The target was 5-formyltetrahydrofolate cyclo-ligase from Alphaproteobacteria.

Target sequence: MSPDDDKARVRSEARAARRAAFKAIGAASASAIAEHAMQSLGSVNGLVVAGYRASNSEVDVGLLMTALADAGATLALPVVTGANQPLIFRTWCDGDELVEGAYGIDEPCVGSLEVRPDIVLVPLLAFDAGGHRLGQGGGFYDRTLDQLRTQGNVTAVGIGFASQELDAIPHADHDQCLDAVVTEDAMIRFESINGGKT

Starting nanobody, numbered sequentially along its chain: QVQLVESGGGLVQAGGSLRLSCAASGSTSSIVFRGWYRQAPGKQRDFLAVIDTDGIAEYADSVKGRFTISRDNAKNTAYLQMNSLKVEDTAVYYCAAFILGRGRKTYWGQGTQVTVSS

Co-folded model of the target and the binder:
Amino acid sequence: MSPDDDKARVRSEARAARRAAFKAIGAASASAIAEHAMQSLGSVNGLVVAGYRASNSEVDVGLLMTALADAGATLALPVVTGANQPLIFRTWCDGDELVEGAYGIDEPCVGSLEVRPDIVLVPLLAFDAGGHRLGQGGGFYDRTLDQLRTQGNVTAVGIGFASQELDAIPHADHDQCLDAVVTEDAMIRFESINGGKT
Amino acid sequence: QVQLVESGGGLVQAGGSLRLSCAASGSTSSIVFRGWYRQAPGKQRDFLAVIDTDGIAEYADSVKGRFTISRDNAKNTAYLQMNSLKVEDTAVYYCAAFILGRGRKTYWGQGTQVTVSS
Repeated sequence: MSPDDDKARVRSEARAARRAAFKAIGAASASAIAEHAMQSLGSVNGLVVAGYRASNSEVDVGLLMTALADAGATLALPVVTGANQPLIFRTWCDGDELVEGAYGIDEPCVGSLEVRPDIVLVPLLAFDAGGHRLGQGGGFYDRTLDQLRTQGNVTAVGIGFASQELDAIPHADHDQCLDAVVTEDAMIRFESINGGKT
Repeated sequence: QVQLVESGGGLVQAGGSLRLSCAASGSTSSIVFRGWYRQAPGKQRDFLAVIDTDGIAEYADSVKGRFTISRDNAKNTAYLQMNSLKVEDTAVYYCAAFILGRGRKTYWGQGTQVTVSS
């Protein structure tokens, strides 16, 4: 069975697990995640940090994004440009008007400035100790991180509940690993995955 | 501790239906979702379906449209309704209960045999 077939099988379990965590500890986890991330990321002043607008049972990164902006980061949000394409990122300030994009996710208006992020906050269904992640299946973040990493340095920080950790995530050669994950328990860095390049 | 007991397995002809039950006992308030799996001889255990405490279900593609997971909170019981059974559905069927924690904590039932004859 291919890694893509294994991923589809595991996603159904992972959605149920994330929904359960969200219901039980979602609000408290959002606050703890913001605290852990701000303690561990170092200076973000002058950096571009791409967040996301949480949907379904994703961790709400609103508190973290506010803290990042207060610390001097420029915030950005993803925009879907087409199926099977990398995401682009546009600047966004808290309170700016959003429009519903093609995939039901709120996006910055077209007039917002397109930017390249230094840090990308990545939603996930599951992750493992090797820095692999399981996403919704559209491949957007894998293509996006591949493009960004080809063009320069970017730090991929997964955002999830501690209960979303699995023993092993099915993966293919083209899948992009996280550099770190932040949960309500801690920030975990995956330096060994990148061969010590961080 | 959570204990799980499956029932309702047996022999059925192709095209037929069975309903499996999984009764949970013990520390059941900690369960965050229930699941059904199966293992055919010589194969790995396959995921079939999960259902959370609000009744939201997810299915493996191989059984969508034929299998339905449900639950009865008052009885601490999860069910798997299996319709349009095929010989390929022959397996030992296991239920699972999942507990919140760092990673996932899973309790398994003993399994119940389902045999689909042609």

All structures and binding outcomes described here are computational predictions, and none was measured.

Thr53→Asp, in the nanobody's CDR2, greatly increased predicted affinity. The threonine had hydrogen-bonded to target Lys23, whereas the aspartate only grazed it. Elsewhere, binder Phe33 gained contact with target Glu13, binder Val50 shifted from target Ala16 to Ser12, and binder Glu58 formed a hydrogen bond to that serine. Extra negative charge near the lysine may have helped, as may the small adjustments along the target helix. This variant became the baseline.

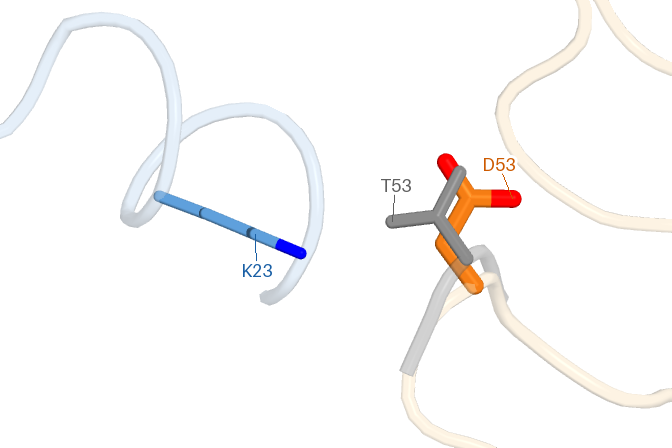
Thr53→Asp beside target Lys23, with the old side chain in gray, the new one in orange and target residues in blue. These views use one predicted model apiece and draw its polar contacts as dashes; the text counts only contacts that most of the models share.

Arg104→Ala, in CDR3, was predicted to impair binding severely. The arginine had rested against target Ala17, but alanine made only glancing contact with target Ser163 and Glu165. Binder Val50 also lost target Ser12, and binder Leu100 lost target Ala20. A methyl group was probably too small to fill the space between these two stretches of the target, and the baseline kept its arginine.

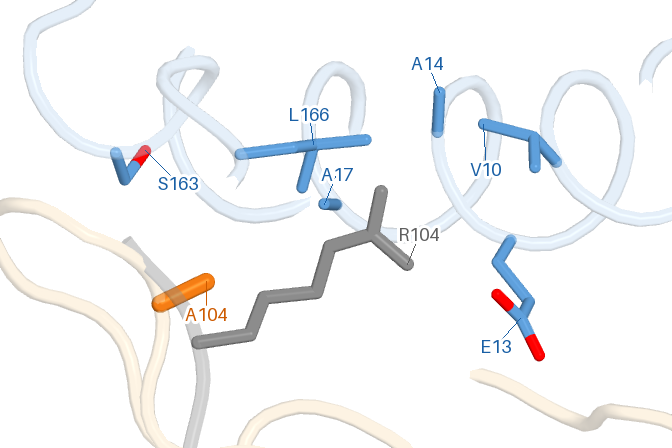
Arg104→Ala with target Val10, Glu13, Ala14, Ala17, Ser163 and Leu166.

A variant combining Asp52→Glu and Asp54→Leu in CDR2 with Gly101→Arg in CDR3 was far less likely to bind, by the model, and was dropped. In the baseline, Asp52 and Asp54 formed salt bridges with target Arg19 and Lys23, respectively, while Gly101 brushed target Ser163. The variant could not be placed reliably on the target. Lengthening one acid and removing the other could have disrupted the charge pairing, but neither effect could be separated from the loss of the glycine.

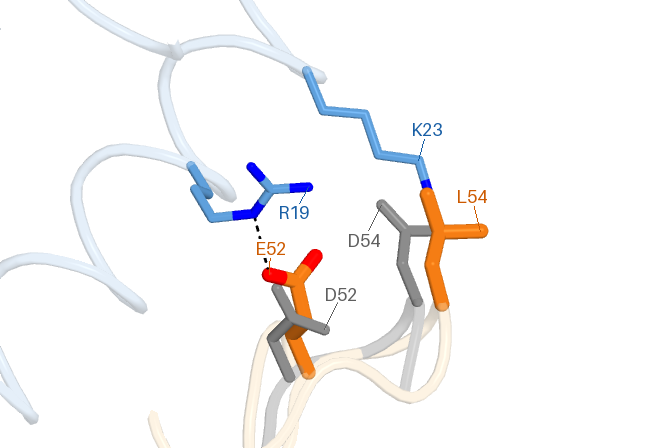
Asp52→Glu and Asp54→Leu with target Arg19 and Lys23.

With Asp53→Trp, predicted affinity fell steeply. The aspartate's light touch on target Lys23 disappeared, the tryptophan found no lasting partner, and binder Val50 lost target Ser12. This edge of the interface seemed to suit a small polar residue better than a large ring with nothing to lie against. Asp53 stayed.

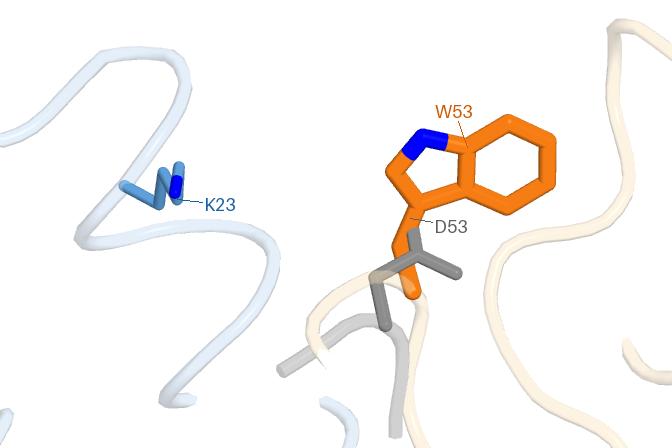
Asp53→Trp near target Lys23.

The CDR3 substitutions Phe98→Met, Leu100→Tyr and Gly103→Asp together underperformed the baseline by a wide margin in silico. Leu100 had nestled among target Ala17, Ala20, Ala21 and Ser163. Phe98 had skimmed target Glu13, and Gly103 had lain loosely beside target Ala162, Ser163 and Glu165. No dependable binding geometry emerged for the variant, which was set aside. Crowding at position 100 and repulsion between the new aspartate and target Glu165 were both plausible causes.

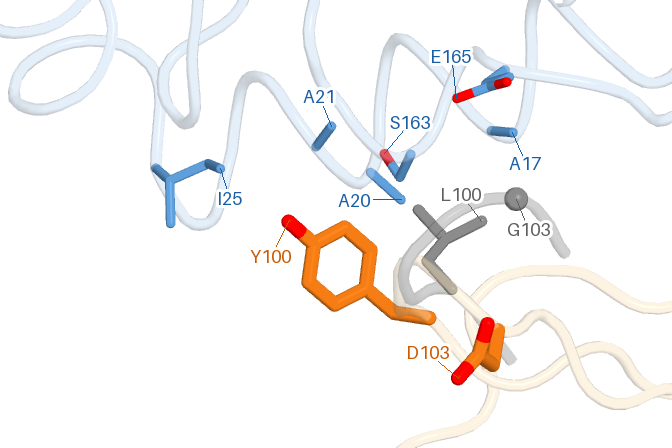
Leu100→Tyr and Gly103→Asp with target Ala17, Ala20, Ala21, Ile25, Ser163 and Glu165.

Ile56→Gly, in CDR2, sharply decreased predicted affinity. Isoleucine had leaned on target Arg19, which glycine scarcely reached. Binder Gly103 gained a backbone hydrogen bond with target Ala162, but binder Val50 and Leu100 lost target Ser12 and Ala20, respectively. An arginine's long hydrocarbon stem offers a packing surface, and the isoleucine probably made use of it. The baseline was unchanged.

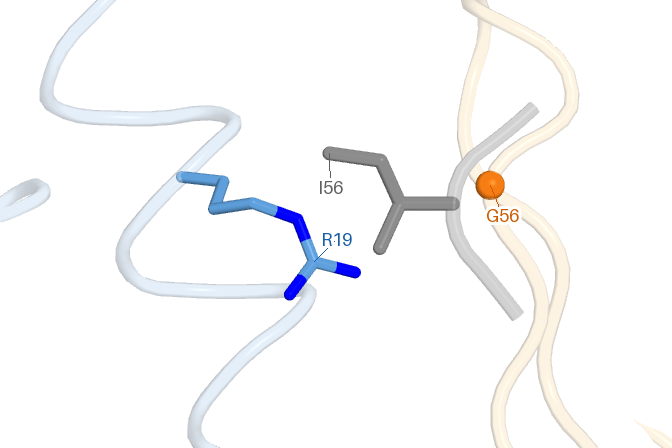
Ile56→Gly beside target Arg19.

Ile56→Met was also predicted to impair binding, though less severely, and was not kept. Methionine retained only a marginal contact with target Arg19, with no other contact changes. Hydrophobicity alone thus appeared insufficient: the branched, stiffer isoleucine probably fitted the arginine better than a flexible, unbranched chain.

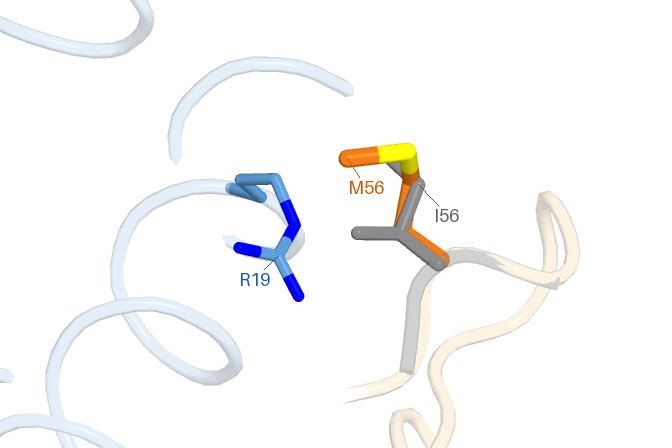
Ile56→Met beside target Arg19.

Val32→Ile, in CDR1, made the nanobody much less likely to bind, by the model. Both residues sat against target Ala20, but contacts around them changed. Target Glu13 traded binder Phe33 for framework Phe47, binder Val50 lost target Ser12, and binder Leu100 lost Ala20. The extra carbon may have wedged the nanobody slightly out of position, suggesting little spare room here. Valine was retained.

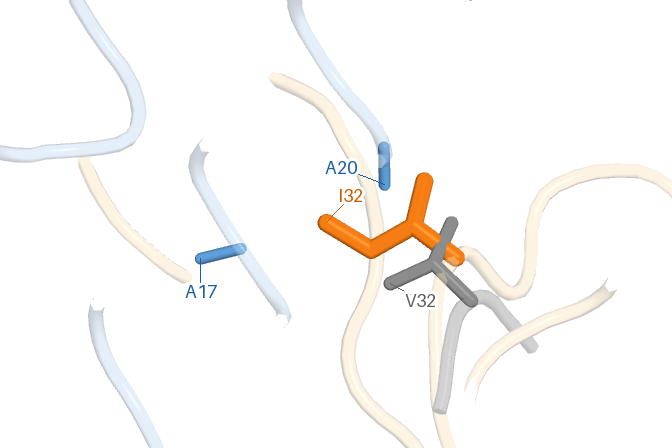
Val32→Ile with target Ala17 and Ala20.

Arg104→Tyr outperformed the baseline in silico. Tyrosine preserved the contact with target Ala17, reached target Leu166 and hydrogen-bonded to target Glu13. Nearby, binder Arg102 gained a salt bridge with target Glu165, and binder Gly103 formed a backbone hydrogen bond with the same residue. Taken with the alanine result, this suggested that position 104 needed bulk more than positive charge, with a ring suiting the nonpolar neighbors. This variant became the baseline.

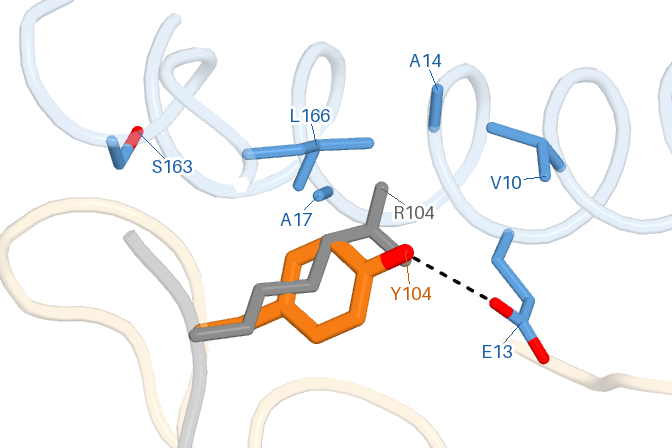
Arg104→Tyr with target Val10, Glu13, Ala14, Ala17, Ser163 and Leu166.

Making Phe33→Asn in CDR1 alongside Leu100→Tyr and Arg102→Lys in CDR3 caused a large decrease in predicted affinity. Phe33 had covered target Glu13, Ala16 and Ala17, whereas asparagine offered only a hydrogen bond to the Ala16 backbone. Tyr100 exchanged target Ala17 for Ala24, and Lys102 did not maintain the salt bridge to target Glu165. Binder Val50 moved from target Ser12 to Ala16, and the hydrogen bonds from binder Glu58 to Ser12 and binder Tyr104 to Glu13 vanished. The losses were too widespread to assign to any one substitution, and none was adopted.

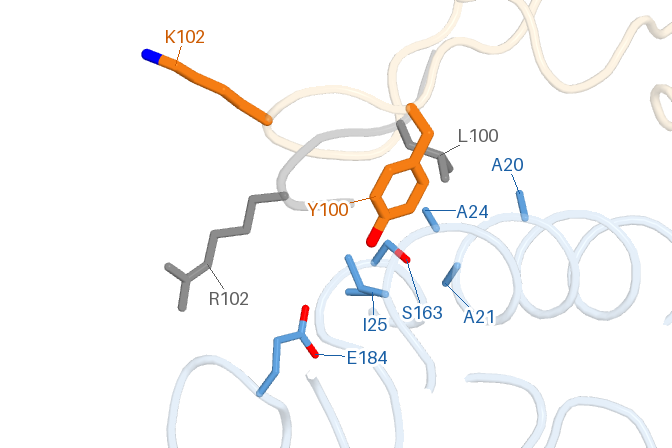
Leu100→Tyr and Arg102→Lys with target Ala20, Ala21, Ala24, Ile25, Ser163 and Glu184, with the old binder laid onto the new pose.

Phe33→Gln, Arg102→Trp and Gly103→Tyr, made together, were predicted to impair binding heavily. They replaced the ring over target Glu13, Ala16 and Ala17, the charged partner of target Glu165, and a glycine whose backbone bonded to target Ser163 and Glu165. The model found no convincing way to dock this variant. Lost helix packing or bulky rings in a closely fitted loop could each have been responsible, and the baseline stood.

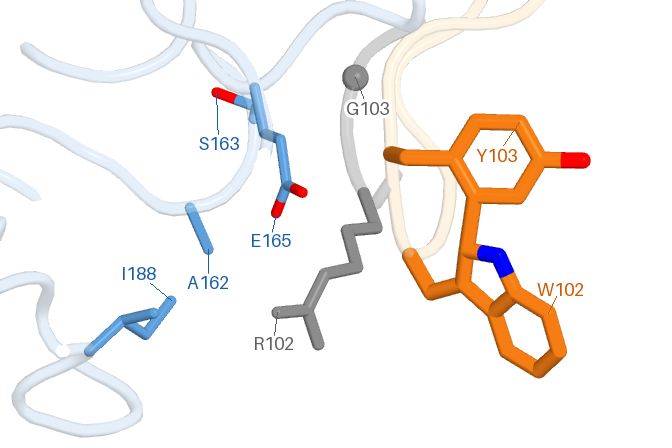
Arg102→Trp and Gly103→Tyr with target Ala162, Ser163, Glu165 and Ile188, with the variant laid onto the earlier design's pose.

Predicted affinity decreased with Gly101→Pro. Glycine had only brushed target Ala162 and Ser163, but proline made no persistent contact, and neighboring binder Arg102 lost its salt bridge to target Glu165. Proline restricts the backbone and lacks an amide hydrogen, so it may have disfavored the loop shape that presented the arginine. Glycine remained.

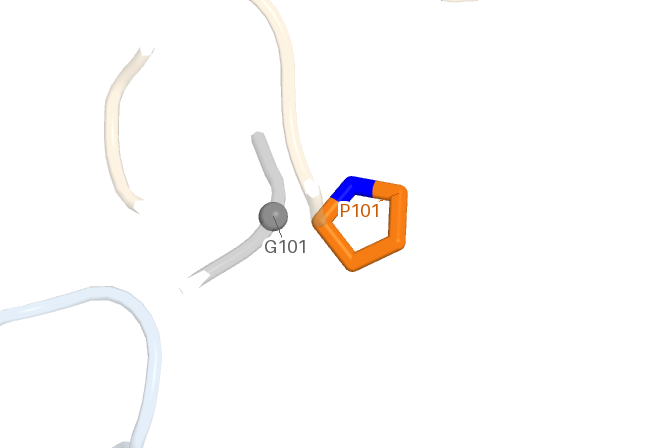
Gly101→Pro, with no target residue close enough to be drawn.

The combination of Val32→Ala, Asp53→Asn and Thr106→Arg was predicted to improve binding. Ala32 touched target Ala20 more lightly than valine had, and Asn53 gave up the faint contact with target Lys23. In CDR3, where Thr106 had lacked a stable partner, arginine formed a salt bridge with target Glu13, despite approaching the like-charged target Arg9. Binder Tyr104 lost its hydrogen bond to Glu13. Binder Gly101 gained a backbone hydrogen bond with target Ser163, and that of binder Gly103 switched from target Glu165 to Ala162. The new salt bridge was a plausible contributor, but no substitution was tested alone. All three entered the baseline.

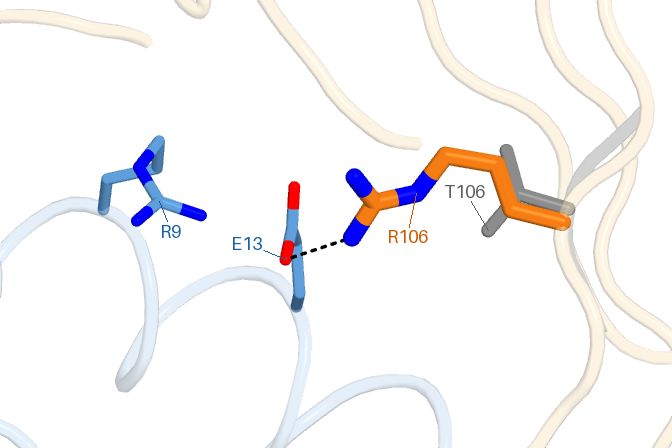
Thr106→Arg with target Arg9 and Glu13.

A variant carrying Asn53→Thr, Leu100→Ile and Tyr104→Arg underperformed in silico and was not carried forward. Thr53 regained a slight contact with target Lys23, and Arg104 met target Ala17 and Leu166 as tyrosine had. Ile100 held on to target Ala20, Ala21 and Ser163 but lost Ala17. These modest differences did not identify a cause, although the result agreed with the earlier preference for tyrosine over arginine at 104.

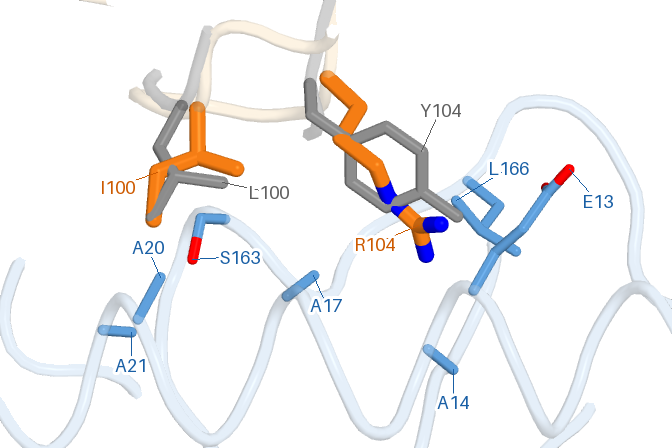
Tyr104→Arg and Leu100→Ile with target Glu13, Ala14, Ala17, Ala20, Ala21, Ser163 and Leu166.

Phe33→Pro left the nanobody less likely to bind, by the model. Proline kept the contact with target Ala16 but lost Glu13 and Ala17. Binder Val50 picked up Ala16 and binder Phe98 picked up Glu13, apparently without making up the difference. A broad aromatic ring seemed better able to cover this alanine-rich helix face, and Phe33 stayed.

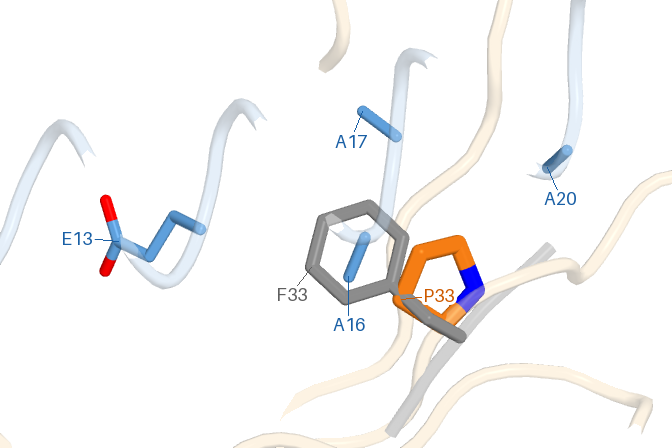
Phe33→Pro with target Glu13, Ala16, Ala17 and Ala20.

Phe33→His, Leu100→Ile and Arg106→Lys together brought a large drop in predicted affinity and were not adopted. The baseline residues had supplied much of the packing around target Ala17 and the salt bridge to target Glu13. The variant's position on the target was too uncertain for new contacts to be read. Each replacement resembled the original, but small changes at several interface positions may have added up.

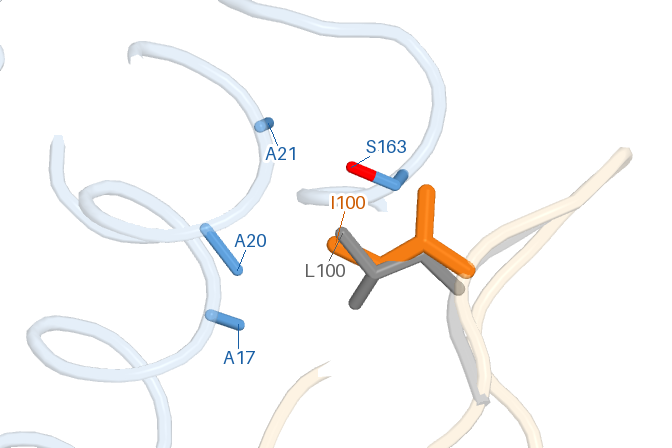
Leu100→Ile with target Ala17, Ala20, Ala21 and Ser163.

The best design overall carried Val32→Ala, Thr53→Asn (by way of aspartate), Arg104→Tyr and Thr106→Arg. It far outperformed the starting nanobody in silico, and its interface was modelled with confidence.

Its sequence was: QVQLVESGGGLVQAGGSLRLSCAASGSTSSIAFRGWYRQAPGKQRDFLAVIDNDGIAEYADSVKGRFTISRDNAKNTAYLQMNSLKVEDTAVYYCAAFILGRGYKRYWGQGTQVTVSS

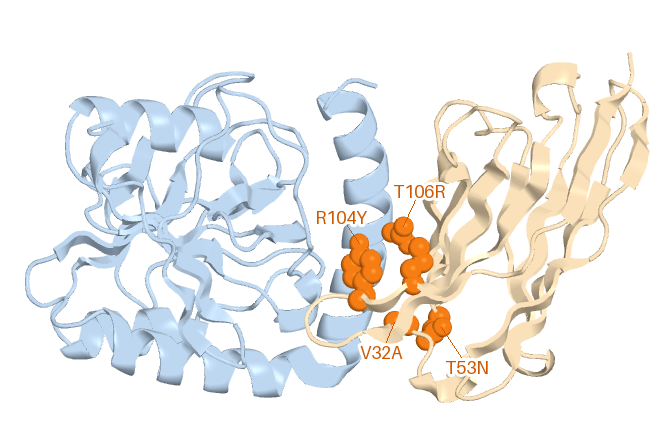
The whole final complex, with the target in pale blue, the binder in pale orange and side chains that differ from the start as orange spheres.

The predictions favored a binder that covered the target helix from Arg9 to Lys23 with nonpolar side chains and paired with its charges. Binder Phe33 and Leu100 covered the helix's alanines, Tyr104 spanned target Ala17 and Leu166, and branched Ile56 lay against target Arg19. Single substitutions supported the choices at 33, 56 and 104, while Leu100 was only ever changed in combination. Framework Phe47 and CDR2 Val50 added packing around target Ser12.

The favored charge pattern set binder Asp52, Asp54 and Glu58 against target Arg15, Arg19 and Lys23, with binder Arg102 facing target Glu165. Target Glu13 was met by binder Arg106 and framework Tyr37. These pairings rested mainly on modelled contacts, since none of those binder residues was changed alone. Glycines at binder positions 101 and 103 appeared to let CDR3 bond backbone to backbone with target Ser163 and Ala162.

The predictions also favored a small side chain at binder position 32 and a small polar one at 53, preferably aspartate or asparagine. They argued against added bulk at either site, a smaller ring or polar replacement at 33, glycine or methionine at 56, proline at 101, and a small residue at 104.